Q: How does a binder cover exposed leucines, valines and a tryptophan while also satisfying the charged and polar side chains around them? That is the problem posed by this mostly helical site on ParE, a plasmid stabilization system protein from Pasteurella.

The target sequence is: MLKVELSQQALDDLLRLKRYILANGGYQTTVNTLANAVEEAWSLLRENPQIGREYEYDNFYRELVITVGKKRTCIALYRYYPLENLVVIIAIKDGREEKYQIC

The starting nanobody is: QLQLVETGGGLVKPGGSLRLSCVVSGFPFEKQSLAWVRQAPGKELEWVSTISIIFDKTYYEDSVRGRFTISTDNAKNTLYLQMSSLKPEDTAVYYCARVDGFSSREIDSFDPWGQGTQVTVSS

A: The nanobody begins with Ile54 and Phe55 of CDR2 and Phe102 of CDR3 on the hydrophobic surface, while its Lys31, Asp100 and Glu106 form salt bridges to target Asp12, Lys3 and Arg46. Every structure and effect on binding here is computed, not measured.

Q: The first trial is G101M. I claim it binds better than the parent, our best design so far. Agree or disagree?

A: Disagree; it is predicted to bind far worse. Gly101 in CDR3 grazes target Val4, Leu6 and Trp42, and the methionine variant cannot be placed reliably. There may be no room for a long side chain.

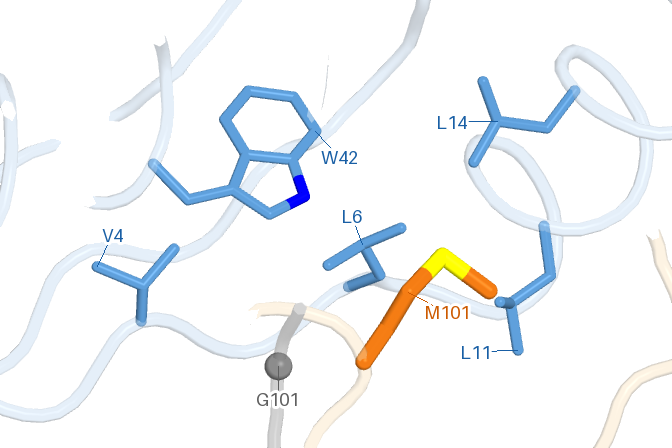
G101M near target Val4, Leu6 and Trp42, with the old residue gray, the new one orange and target residues blue. Dashes in these pictures mark polar contacts in a single prediction; a bond that most other predictions lack is treated as absent in the text.

Q: Is binding better after K57S, or not?

A: Not better; the prediction is about unchanged. Binder Lys57 rests against target Asn32 and hydrogen-bonds to Asn36. Serine bonds to Asn32 while binder Tyr59 switches from target Glu39 to Asn36, which may compensate.

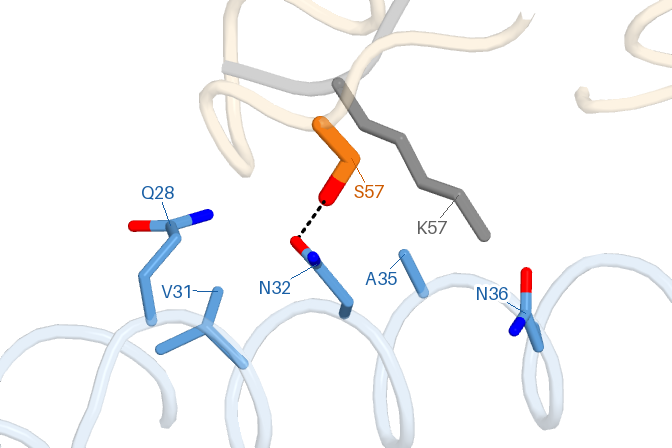
K57S beside target Asn32 and Asn36.

Q: Good or bad for binding: E106D?

A: Neither, as modelled. Both acids form a salt bridge with target Arg46, so this CDR3 position seems to tolerate a shorter reach.

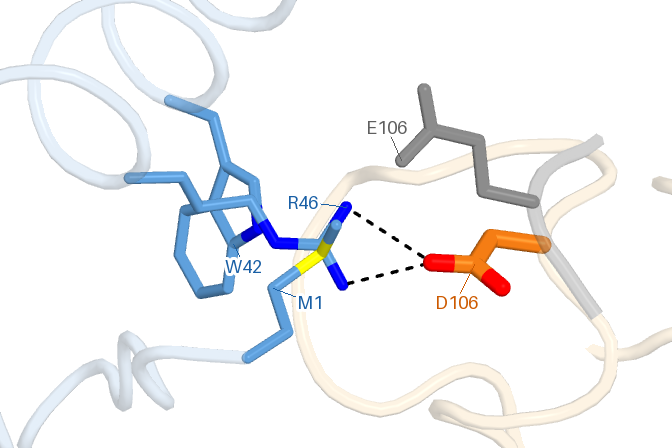
E106D with target Trp42 and Arg46.

Q: Briefly: K57E and binding?

A: It is predicted to impair it. Lysine's contacts with target Asn32 and Asn36 give way to an uncertain pose. Repulsion from nearby target Glu39 is a plausible cause.

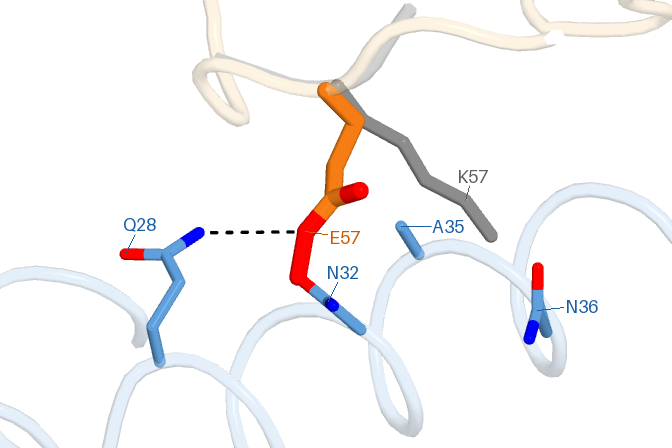
K57E near target Asn32, Ala35 and Asn36.

Q: Suppose I say S103K beats the parent. Do you agree?

A: No, computed binding is worse. Binder Ser103 lies against target Trp42, and with lysine no dependable arrangement emerges. A long cation may fit poorly beside that ring and target Arg46.

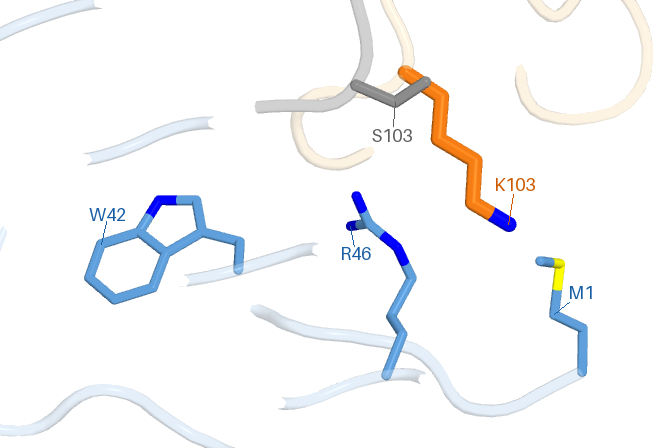
S103K beside target Trp42 and Arg46.

Q: Is binding better after D56G+S109F?

A: No, it is predicted to be worse. Binder Asp56 has a backbone hydrogen bond with target Gln28, while binder Ser109 has no lasting contact. The variant's placement is uncertain, and neither mutation can be blamed separately.

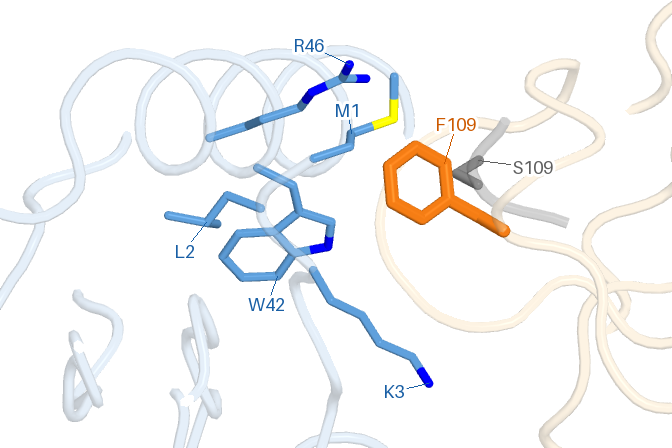
S109F with target Lys3, Trp42 and Arg46.

Q: Is D111G good or bad for binding?

A: Good, by prediction, and it joins the parent. Asp111 in CDR3 only brushes target Lys3, and glycine makes no steady contact. Elsewhere, binder Lys31 gains a hydrogen bond to target Gln8, and binder Ile54 reaches target Leu11. The benefit looks indirect, perhaps through a change in how the loop settles.

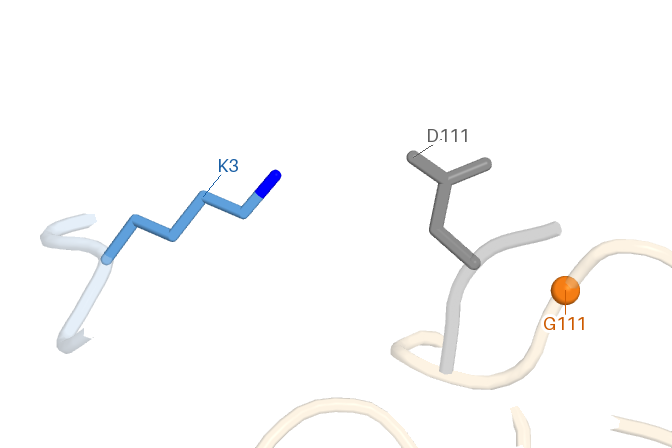
D111G near target Lys3.

Q: In short, what does K31L do?

A: It weakens modelled binding. Lys31 in CDR1 lies along target Leu11 and Leu15, hydrogen-bonds to Gln8 and pairs with Asp12. Leucine keeps only the Leu15 contact. Lysine's hydrocarbon stem and charged tip appear to suit this mixed patch.

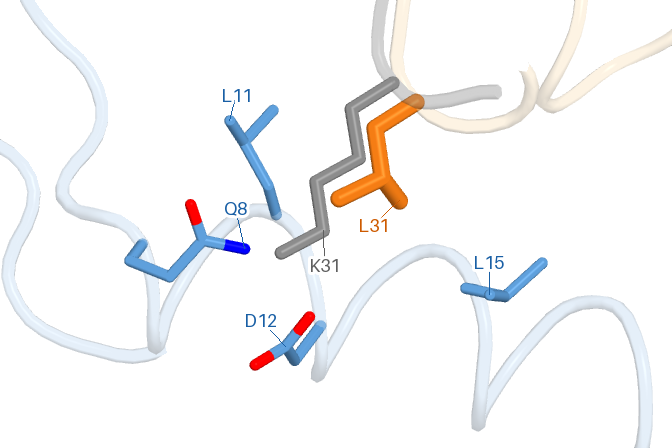
K31L among target Gln8, Leu11, Asp12 and Leu15.

Q: My claim is that F55Y improves on the parent. Agree?

A: Disagree; predicted binding is far worse. Binder Phe55 nestles among target Leu14, Val31, Leu34, Ala35 and Val38, and the tyrosine variant has no trustworthy pose. Burying a hydroxyl in that nonpolar pocket is probably costly.

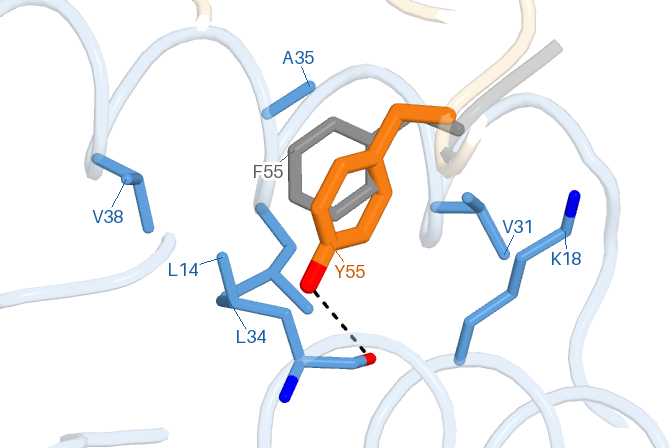
F55Y among target Leu14, Val31, Leu34 and Val38.

Q: Does I54R+E106Y bind better, or not?

A: It is expected to bind far worse. In the parent, Ile54 contacts target Leu11, Leu14 and Leu15, and Glu106 pairs with target Arg46. The variant cannot be confidently positioned. Putting a charge among leucines, removing a salt bridge, or both could be responsible.

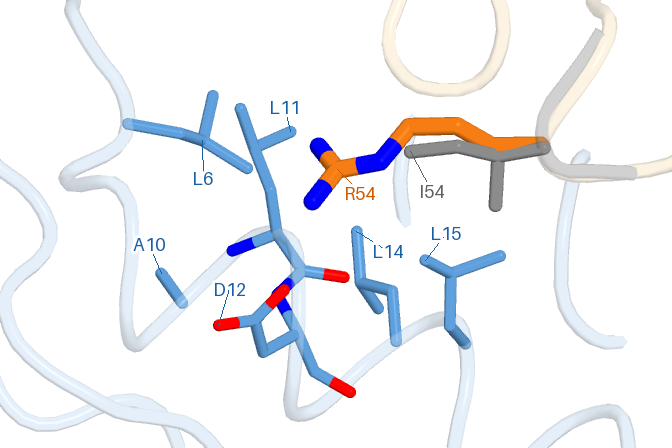
I54R laid onto the parent's pose, near target Leu11, Leu14 and Leu15.

Q: Good or bad: F55W?

A: Bad, by a large predicted margin. Phenylalanine's fit in the target pocket is replaced by an unresolved pose. Tryptophan and tyrosine both add bulk and a polar group, so the pocket may be tight as well as nonpolar.

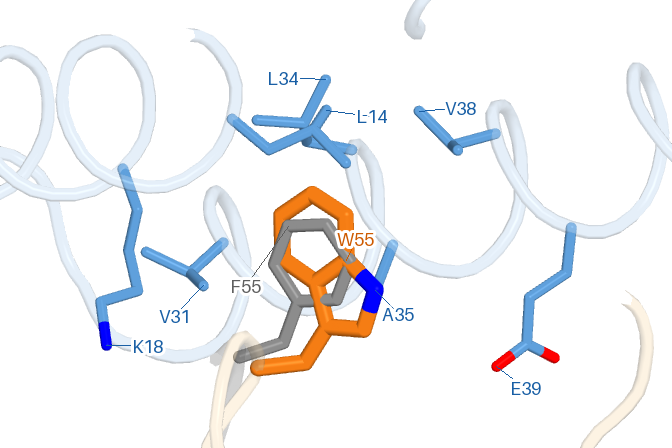
F55W among target Leu14, Leu34, Ala35 and Val38.

Q: Briefly, K57T?

A: It impairs computed binding. Threonine still touches target Asn32 but gives up lysine's bond to Asn36, and binder Lys31 and Ile54 both leave target Leu11. Since serine is tolerated in the earlier parent, threonine's branching may matter more than the lost charge.

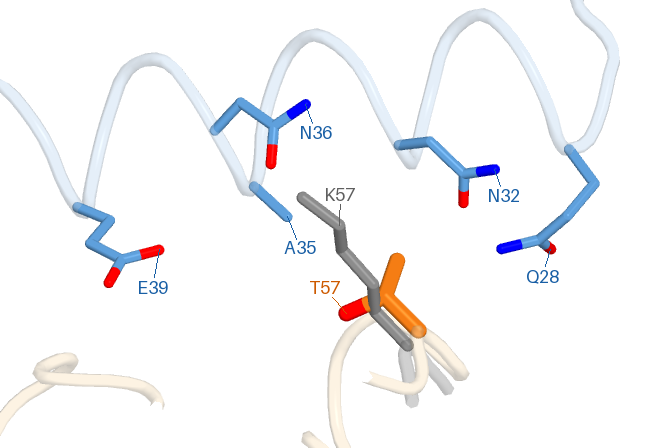
K57T near target Asn32, Asn36 and Glu39.

Q: Claim: K57T+S103Q is a better binder than the parent. Agree or disagree?

A: Disagree; the prediction is far worse. No reliable pose shows what becomes of the contacts with target Asn32, Asn36 and Trp42. K57T alone costs less, suggesting that glutamine, like lysine, is too large for binder position 103.

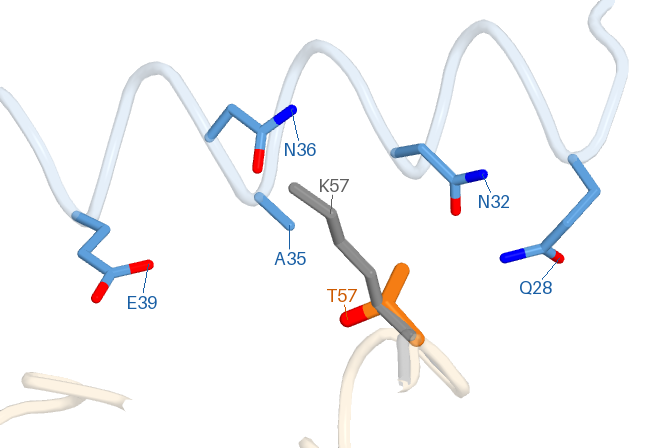
K57T in the double variant, with target Asn32 and Asn36.

Q: Is binding better after S103A?

A: Better, yes, as predicted, and the mutation is kept. Alanine sits against target Trp42 as serine does, while binder Phe102 loses contact with target Leu14. A small nonpolar group plausibly suits the indole ring better than a hydroxyl.

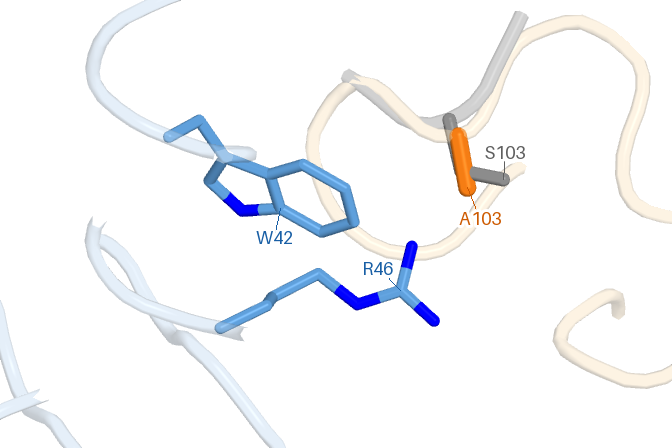
S103A beside target Trp42 and Arg46.

Q: Good or bad for binding: D100A+A103S?

A: Bad; modelled binding falls sharply. Binder position 100 only skims the target before and after, and the restored serine no longer rests on target Trp42. Binder Arg98 gains a salt bridge to target Glu5, but binder Phe55 and Phe102 lose target Val38 and Glu39, respectively. Undoing S103A probably contributes; D100A is untested alone.

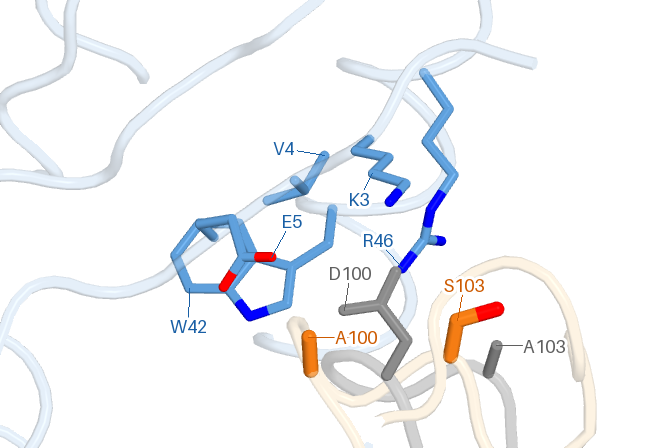
D100A+A103S with target Lys3, Glu5, Trp42 and Arg46.

Q: In brief, P28T+S52I and binding?

A: The pair improves it in the prediction, and both enter the parent. Binder Ile52 leans on target Glu39, where serine has no steady contact, and binder Thr28 loses proline's faint touch on target Gln8. The added packing is a possible reason, but neither mutation is isolated.

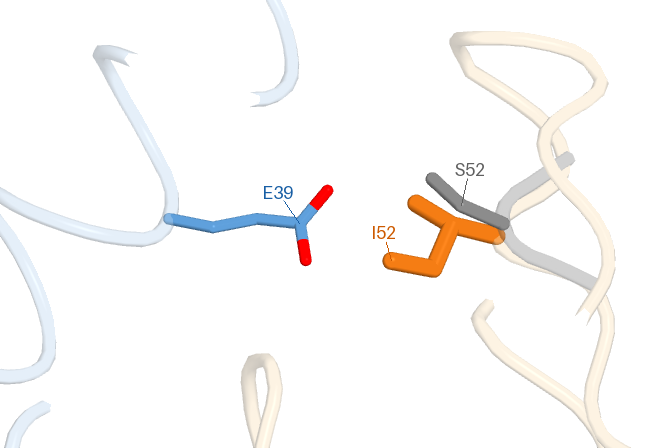
S52I beside target Glu39.

Q: Would you agree that K57R binds better than this parent?

A: No, it is predicted to be far worse. Binder Lys57 now bonds to target Asn36 and pairs with Glu39; arginine keeps both and adds Ala35. However, binder Ile54 loses target Leu11, and binder Phe55 loses target Val31 and its backbone bond with Gln28. The larger group may displace CDR2 from its hydrophobic seat.

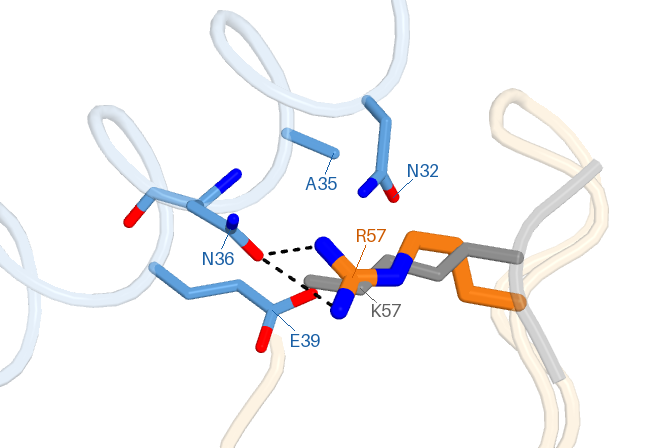
K57R with target Ala35, Asn36 and Glu39.

Q: Is binding better after K31L+S104T, or not?

A: Not better; it is computed to be about equal, so the parent stays. Binder Leu31 loses the polar links to target Gln8 and Asp12 but this time holds both Leu11 and Leu15, which may soften the loss. Binder position 104 has no steady contact either way, so any role for threonine is unexplained.

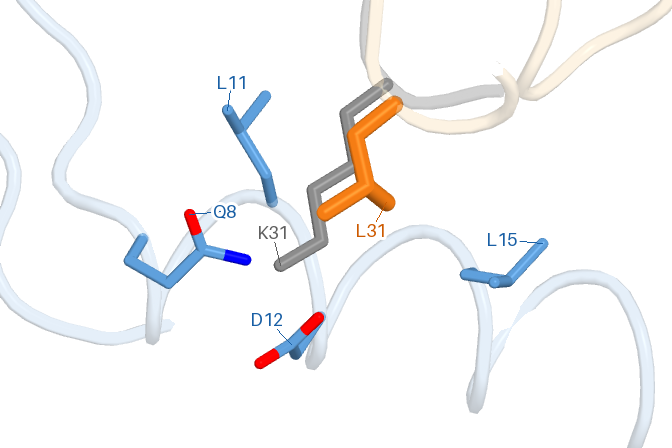
K31L with target Gln8, Leu11, Asp12 and Leu15.

Q: Good or bad: E30D+Y59R?

A: Bad for predicted binding. Binder Glu30 lies on target Leu15 and pairs with Arg19, whereas the shorter aspartate only grazes Leu15. Binder Arg59 replaces tyrosine's hydrogen bond to target Glu39 with a salt bridge. Lost reach at position 30 could explain the result, though the two effects cannot be separated.

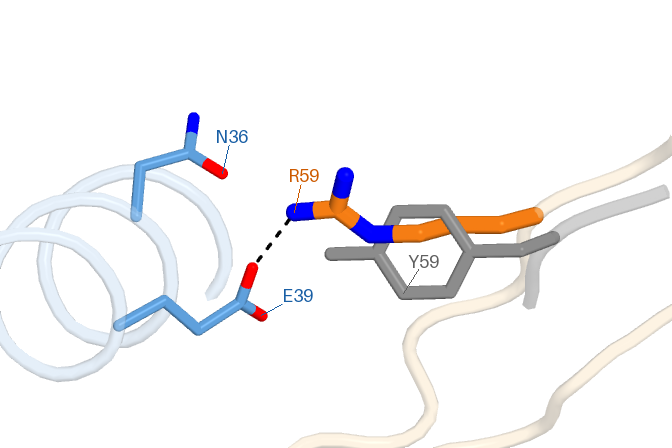
Y59R near target Asn36 and Glu39.

Q: Which design comes out best overall?

A: The one carrying P28T+S52I+S103A+D111G. It is predicted to bind far better than the start, with moderate confidence in the modelled interface.

Its sequence is: QLQLVETGGGLVKPGGSLRLSCVVSGFTFEKQSLAWVRQAPGKELEWVSTIIIIFDKTYYEDSVRGRFTISTDNAKNTLYLQMSSLKPEDTAVYYCARVDGFASREIDSFGPWGQGTQVTVSS

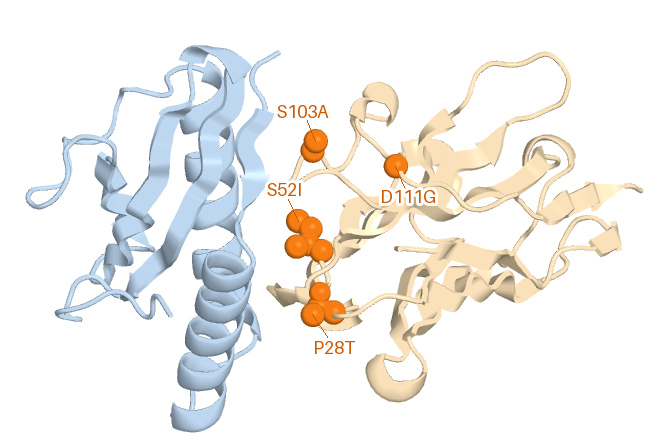
The final complex, with the target pale blue, the binder pale orange and side chains that differ from the start as orange spheres.

Q: What does this target want from a binder?

A: The predictions favor a closely fitted nonpolar core. Binder Ile54 covers target Leu11, Leu14 and Leu15, binder Phe55 fills the adjoining pocket, and binder Phe102 meets target Leu6, Val38, Glu39 and Trp42. Alanine is the best residue tried at binder position 103, against the same tryptophan. Binder Gly111 is also favored, as is Ile52 together with Thr28.

Around that core, they favor complementary charges: binder Glu30 for target Arg19, Lys31 for target Asp12, an acid at 106 for target Arg46, and Lys57, supported by Tyr59, for target Glu39.

They argue against larger or more polar rings at binder position 55, long side chains at 101 or 103, and glutamate, threonine or arginine at 57. In these predictions, an extra contact at the rim is a poor trade when the hydrophobic core loses packing.